The target was Transmembrane family 220, helix, from Leptospira, possibly just one domain of it.

Target sequence: MSRNQLGPFLSDAFRVFTALTWIVFAALQYNDPDPQVWIPAYLSVTFLYCLEWFPRFREPGLRSLISGISKALAGGYFLWGIYTFLEDPRADFDSEIFRESLGLGLSSIWLLLLPLFQGRAAK

Starting minibinder: SLAGEVAEVAEPIAEQLLRFAEETGHPIAYLLYAHFVIMSKLAIAQLEAGPKLTPEERKKKREEERQ

Predicted starting complex, target first:
Amino acid sequence: MSRNQLGPFLSDAFRVFTALTWIVFAALQYNDPDPQVWIPAYLSVTFLYCLEWFPRFREPGLRSLISGISKALAGGYFLWGIYTFLEDPRADFDSEIFRESLGLGLSSIWLLLLPLFQGRAAK
Amino acid sequence: SLAGEVAEVAEPIAEQLLRFAEETGHPIAYLLYAHFVIMSKLAIAQLEAGPKLTPEERKKKREEERQ
């Protein structure tokens, strides 16, 4: 693989990893008492990361809209994560509250990262 | 256990991703490594925890532990 293609390849790989990872994590919520909350919350990250696979969603207007939506959700997930963590503020992977707050915090971070991997413009 | 099996598979994958990032020097390759490490740790912890408790069940369990 030439070095000219390494960056675009890695960006595509990162988007695929993100989409698959959040699908897996959403699936792990199947035994949650509130799967109607958690599964859609994590699949929203997957959905936004997958949109730019379709050329129509790479147009500058739609790309800007997707970026804005991702930033708004990131803010929402961040606040949700803070409120969740304050219910039992322990950084302990054995705590369900910590895992939930961490999942939301990671979702927030990855939604902020999304615009950095919008590498190809639609023509 | 499933969590243990996932951990055994995850460790060599993380090592390969780190090696790839060091060989290429590319920032995205380091992000792939960090992404895999963090998410695999979270997934393993989720699998080890077993069934989730509702907020009400967690509250009851904490009250029982105080006594």

All structures and binding effects here were predicted by computer, and none was measured in a lab.

With L31P and Q46M applied in step 1, predicted binding was reduced. The binder's Leu31 had rested against target Phe14, while its Gln46 had touched target Leu28 and hydrogen-bonded to Arg99. The variant could not be placed reliably, so its contacts were unknown. Proline may have disturbed the binder's second helix, and methionine lacks glutamine's hydrogen-bonding amide. The starting design remained the running best.

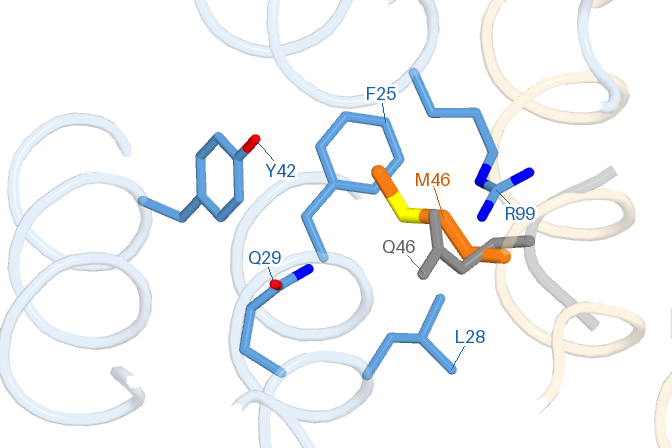
Q46M near target Phe25, Leu28, Gln29, Tyr42 and Arg99, with the old side chain gray, the new one orange and target residues blue. Here and below, any dashes link polar atoms that lie close in one sampled model; the text counts only contacts that most of the models share.

With I28K, L31P, L53V and R62H installed, step 2 proved an inferior binder in the prediction. Binder Lys28 kept isoleucine's contacts with target Leu10 and Phe117 and added a hydrogen bond to Ser11. However, binder Pro31 traded target Phe14 for Phe117, position 53 lost its backbone hydrogen bond to target Glu96, and position 62 left target Asp88. A helical proline and a charge beside greasy residues were both plausible liabilities.

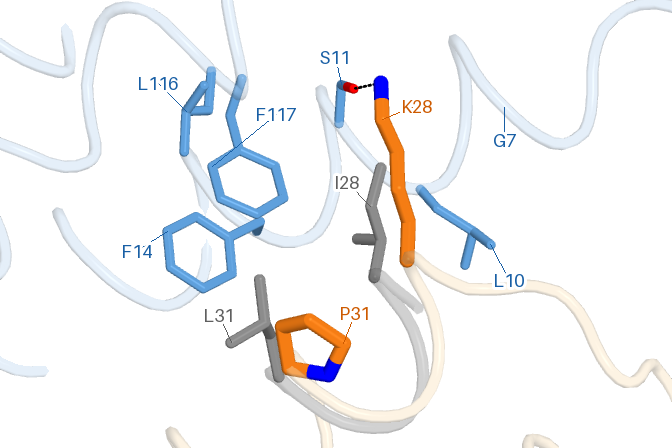
I28K and L31P with target Leu10, Ser11, Phe14 and Phe117.

The takeaway for F36H, M39A and Q46E in step 3: predicted binding improved. Binder Glu46 stayed against target Leu28 and turned the hydrogen bond with Arg99 into a salt bridge, a natural pairing for that positive side chain. Binder Ala39 touched target Phe25, whereas methionine had leaned on Thr21 and Trp22. The smaller residue may have made room for binder His35, which gained contact with target Thr18 and a hydrogen bond to Trp110. Binder position 36 stayed off the interface. All three replacements entered the running best, their individual contributions unresolved.

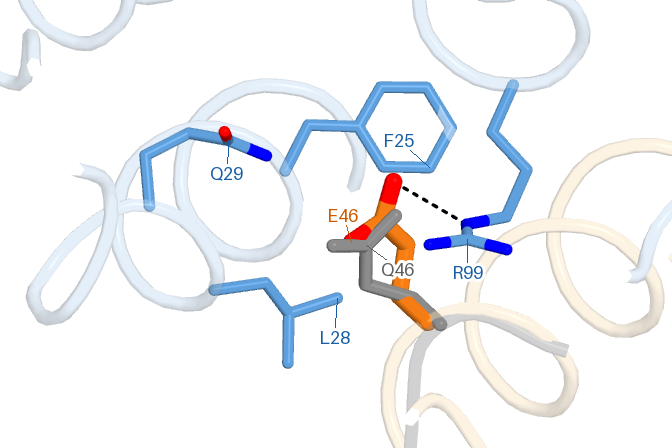
Q46E with target Phe25, Leu28, Gln29 and Arg99.

Think of step 4, T24L, I28Y, A45Q and L53I, as a predicted downgrade. Each position kept its target partners: Leu6 for 24, Leu10 and Phe117 for 28, Phe93 for 45, and a glancing approach to Pro33 and Glu96 for 53. Elsewhere, binder Glu46 packed less closely against target Arg99, and binder Arg62 left target Asp88. The local contacts offered no clear explanation.

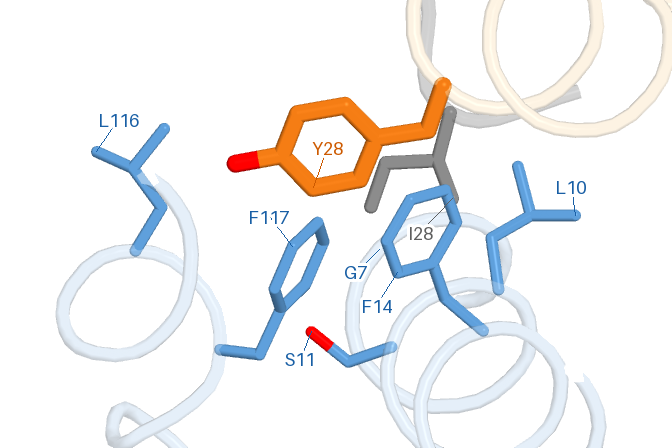
I28Y beside target Leu10, Phe14 and Phe117.

With H35Y, I38M and R66H applied in step 5, computed binding was greatly reduced, and no dependable complex emerged. Binder His35 had nestled among target Phe17, Thr18, Thr21 and Trp110, hydrogen-bonding to Thr21 and Trp110. Binder Ile38 had touched target Leu106, while binder Arg66 had only grazed the surface. Tyrosine probably could not reproduce histidine's compact polar fit, although it was not tested alone.

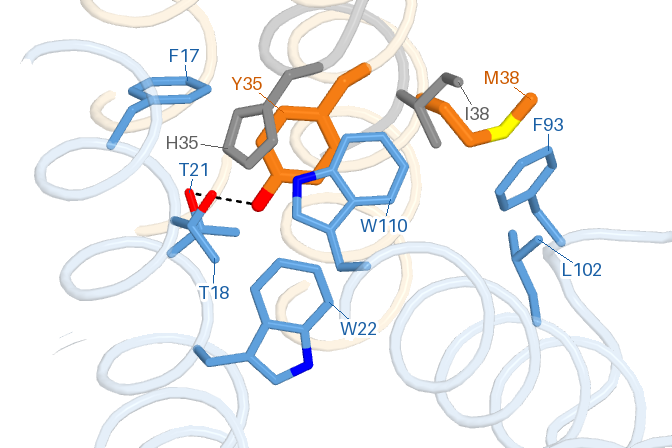
H35Y and I38M with target Phe17, Thr18, Thr21, Leu102 and Trp110.

Carrying H26Y, H35Y and L42V, step 6 was predicted to be a far inferior binder. Its placement was again too uncertain to read. Previously, binder His26 had lain against target Leu6 and Leu10, and binder Leu42 against target Phe25 and Arg99. The recurrence of H35Y strengthened the suspicion against it, though a larger loop residue or a shorter side chain at 42 could also have hurt.

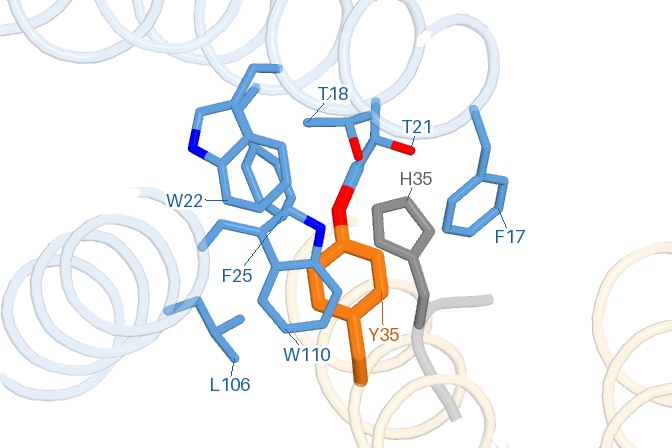
H35Y among target Phe17, Thr18, Thr21, Trp22 and Trp110.

For E22V and E48D in step 7, the takeaway was that predicted binding held about steady. Neither position engaged the target consistently before or after, which likely explained the tolerance. Binder Thr24 picked up a backbone hydrogen bond to target Arg3, and binder His26 reached target Gly7, but the step 3 design remained the running best.

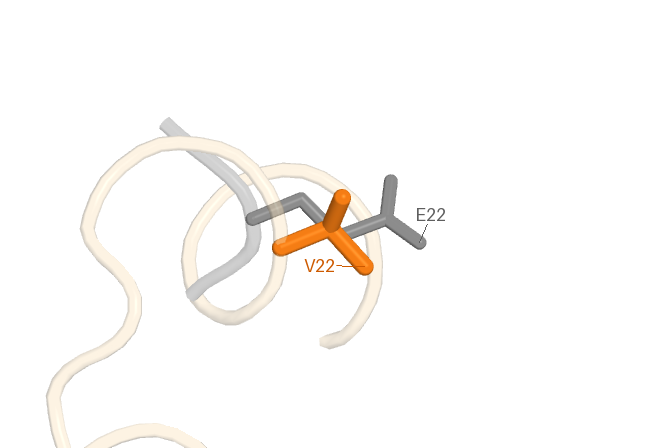
E22V, with no target residue near enough to show.

Step 8, A34I and K41G, amounted to a downgrade in modelled binding. Binder position 34 had no lasting target contact with either side chain, while glycine removed the contact between binder Lys41 and target Phe93. That loss, or glycine's tendency to loosen a helix, might have mattered in this particular background, but the pair could not be separated.

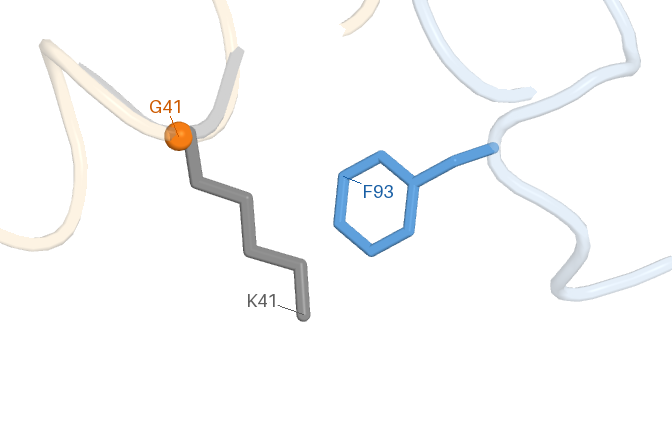
K41G beside target Phe93.

With H26N, L32M, E46Q and A49K applied in step 9, expected binding was reduced. Binder Asn26 lost target Leu6, and binder Met32 lost target Ala13 while keeping Phe14 and Phe17. Returning position 46 to glutamine exchanged the salt bridge to target Arg99 for a hydrogen bond. New contacts from binder Lys49 to target Asp94 and binder Leu42 to target Leu102 apparently did not compensate.

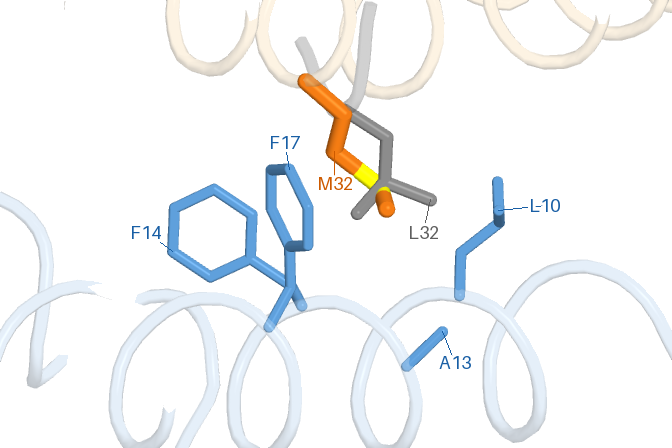
L32M with target Leu10, Ala13, Phe14 and Phe17.

With F20L and R58P installed, step 10 came out as an inferior binder computationally. Binder Leu20 only brushed target Leu10, which the larger ring had reached well. Binder Pro58 gave up arginine's salt bridges to target Glu96 and Glu100 and may have distorted the third helix. A restored bridge from binder Lys52 to target Asp32 seemed insufficient to offset this.

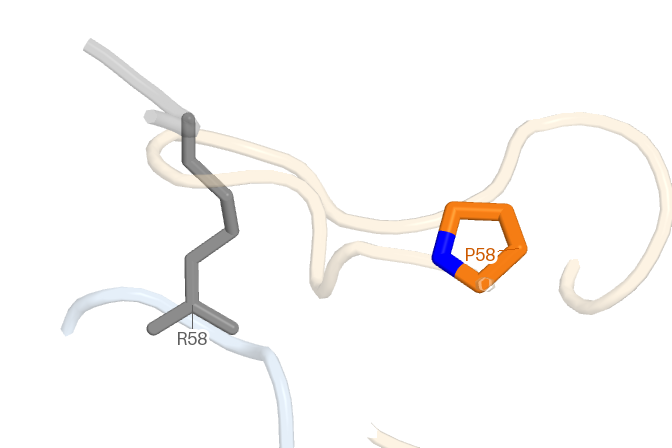
R58P, with the old binder overlaid on the new pose and no target residue close enough to draw.

The takeaway for Q16A, H36F, A39Q and E46D in step 11: predicted binding deteriorated sharply. Binder positions 16 and 36 stayed off the interface. The shorter Asp46 kept the bridge to target Arg99 but lost its packing there and against Leu28. Binder Gln39 extended to target Thr21 and Trp22, while binder His35 lost target Thr18 and its hydrogen bond to Trp110. That reversal of step 3 suggested crowding from position 39.

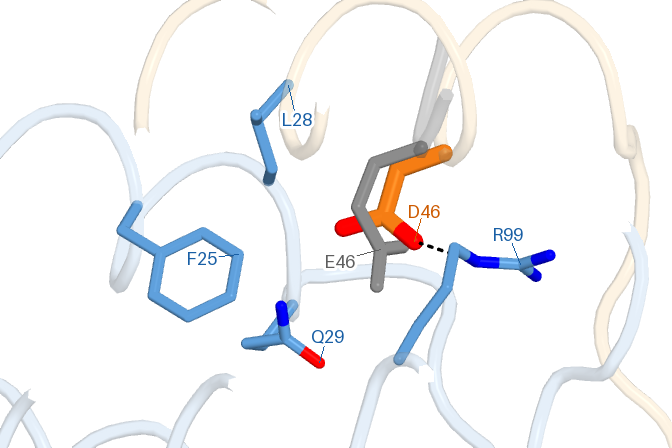
E46D with target Phe25, Leu28, Gln29 and Arg99.

Think of L32F and K52I, step 12, as a downgrade to computed binding. Binder Phe32 retained target Ala13, Phe14 and Phe17. Binder Ile52 kept target Pro33 but exchanged Asp32 for Asn31. A hydrocarbon may have suited that polar, acidic loop less than lysine did, although the contacts settled little.

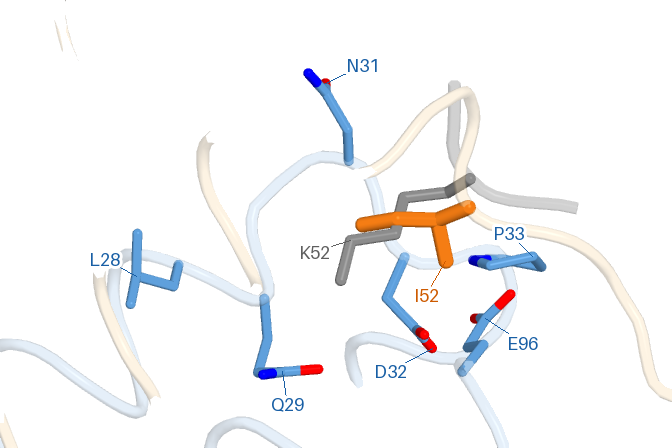
K52I near target Asn31, Asp32, Pro33 and Glu96.

With A39Y, K41L, R62K and R66N applied in step 13, predicted binding was greatly reduced. Binder Tyr39 pressed against target Thr21, Trp22 and Leu106, and binder His35 lost its hydrogen bond to that threonine, again suggesting crowding. Binder Leu41 lost target Phe93, and position 66 lost its faint contacts. Despite keeping the charge, binder Lys62 retained neither arginine's salt bridge to target Glu87 nor its contacts with Asp88 and Ile97.

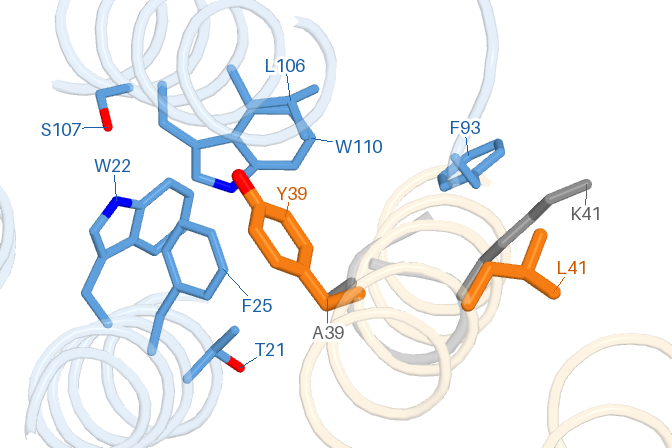
A39Y and K41L with target Thr21, Trp22, Phe25, Phe93 and Leu106.

Step 14 installed A39Y, E46D and R62H and was modelled as a far inferior binder. Binder Tyr39 spread across target Thr21, Trp22, Phe25 and Leu106, while binder His35 lost target Thr18 and its hydrogen bond to Trp110. Binder Asp46 fell short of target Leu28, and binder His62 lost the bridge to target Glu87. Extra contact at 39 appeared to come at a neighbor's expense.

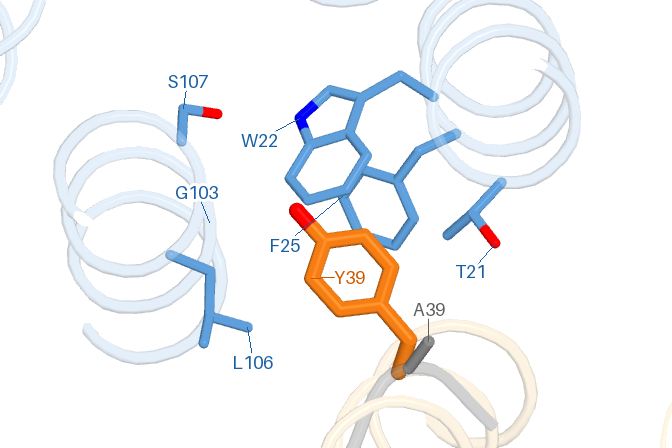
A39Y among target Thr21, Trp22, Phe25 and Leu106.

The takeaway for I38A and K41G in step 15: predicted binding improved greatly. Binder Ala38 still touched target Leu106, while binder Gly41 only skimmed target Phe93. Elsewhere, binder Leu42 reached target Leu102, and the backbones of binder Gly50 and Leu53 hydrogen-bonded to target Asn31. In exchange, binder Lys52 left target Asp32 and Pro33, and binder Arg58 lost its bridge to target Glu100.

Trimming the helix may have let it settle differently against the target. Since K41G had also appeared in the unsuccessful step 8, the benefit probably needed Ala38, alone or in combination. Both replacements joined the running best.

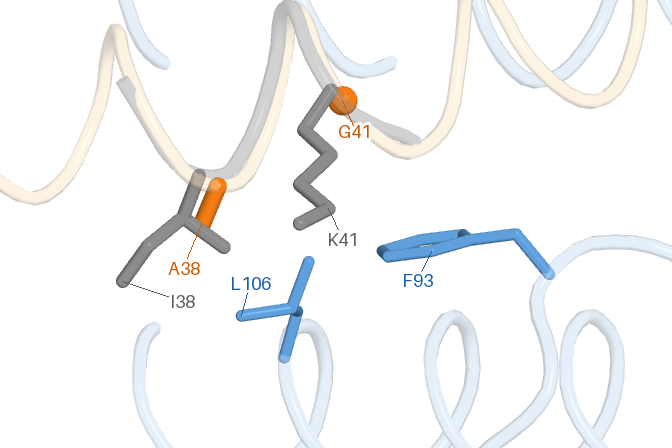
I38A and K41G with target Phe93 and Leu106.

Think of step 16, F20I, A38V and R62Y, as a large predicted downgrade. Binder Ile20 no longer reached target Leu10. Binder Tyr62 merely grazed target Asp88, whereas arginine had bridged Glu87 and Glu100. Binder Val38 kept target Leu106, but the recent links from binder Leu42 to target Leu102 and binder Gly50 to target Asn31 disappeared. Lost charge pairing and renewed bulk at 38 were both reasonable suspects.

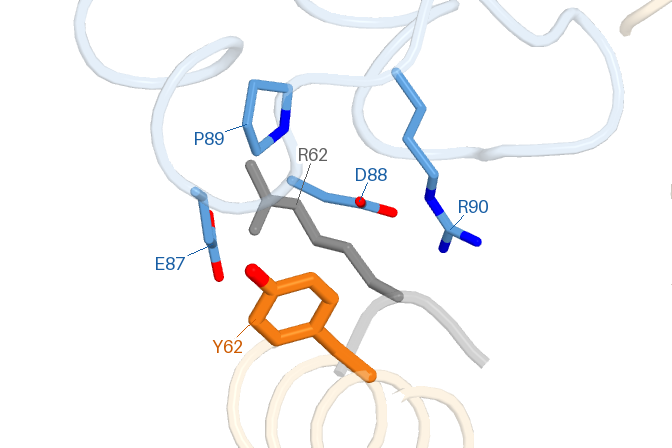
R62Y near target Glu87, Asp88, Pro89 and Arg90, with the old binder overlaid on the new pose.

With E46I and E65M applied in step 17, modelled binding was greatly reduced. Binder Ile46 kept target Leu28 but could not pair with Arg99. Binder Glu65, despite lying near the like-charged target Asp88, had hydrogen-bonded to target Ser95 and the backbone of Glu96 and Ile97. Methionine just brushed target Arg90, and the binder's backbone bonds to target Asn31 also vanished. Both sites seemed to need polar chemistry that hydrophobic side chains could not supply.

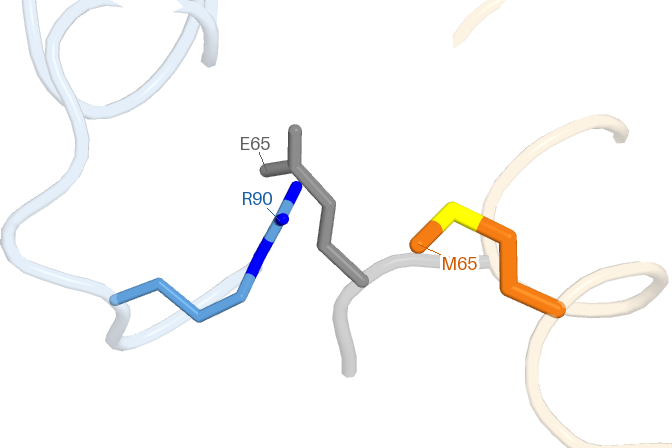
E65M near target Arg90, with the old binder overlaid on the new pose.

With E22V, A34I, K60E and E64R installed, step 18 proved a superior binder in the prediction and became the running best. None of these positions had engaged the target consistently, and afterward only binder Ile34 lightly touched it, at target Trp110. Binder Lys61 gained packing against target Asp94, but the contacts did not really explain the improvement. E22V and A34I had earlier appeared in neutral and losing combinations respectively, so neither could claim the credit.

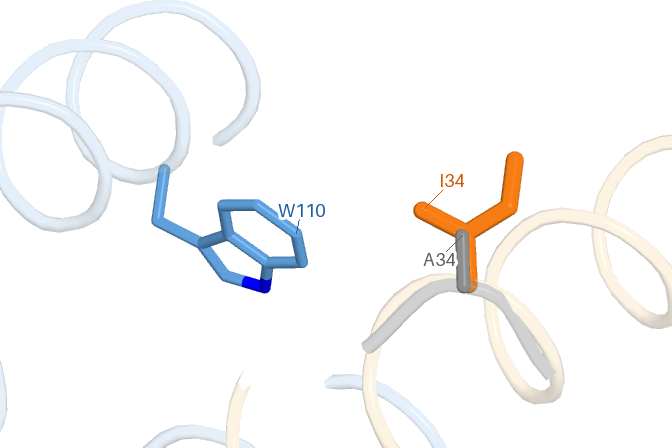
A34I beside target Trp110.

That design was the overall best, predicted to bind far better than the start, with a confidently modelled interface. It carried E22V, A34I, F36H, I38A, M39A, K41G, Q46E, K60E and E64R.

Final minibinder: SLAGEVAEVAEPIAEQLLRFAVETGHPIAYLLYIHHVAASGLAIAELEAGPKLTPEERKEKRERERQ

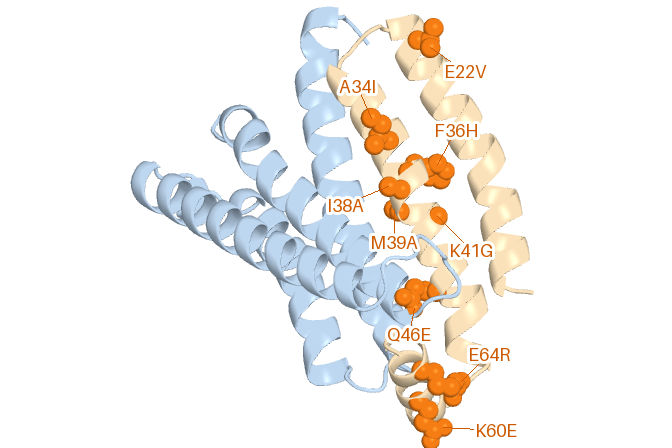
The final complex, with the target pale blue, the binder pale orange and side chains that differ from the start as orange spheres.

Overall, the predictions favored a hydrophobic binder face with well-placed polar anchors. Binder Phe20, Ile28, Leu31 and Leu32 covered the target patch formed by Leu10, Phe14, Phe17 and Phe117, with binder Thr24 and His26 at its edge. In the middle, they favored histidine at 35 to hydrogen-bond with target Thr21, alanines at 38 and 39 against target Leu106 and Phe25, and leucine at 42 reaching target Leu102. Glycine at 41 was favored only alongside Ala38.

Farther along, the preference turned to charge and reach. Glutamate at binder position 46 served both target Arg99 and Leu28. Binder Arg58, Lys61, Arg62 and Arg66 met the acidic group of target Glu87, Asp94, Glu96 and Glu100, while binder Glu65 hydrogen-bonded around target Ser95.

Because the replacements always came in groups, the cautions are inferences. The predictions argued against prolines at helical positions 31 and 58, tyrosine at 35, bulk at 38 or 39, shortening or neutralizing Glu46, and giving up the binder's Arg58, Arg62 or Glu65.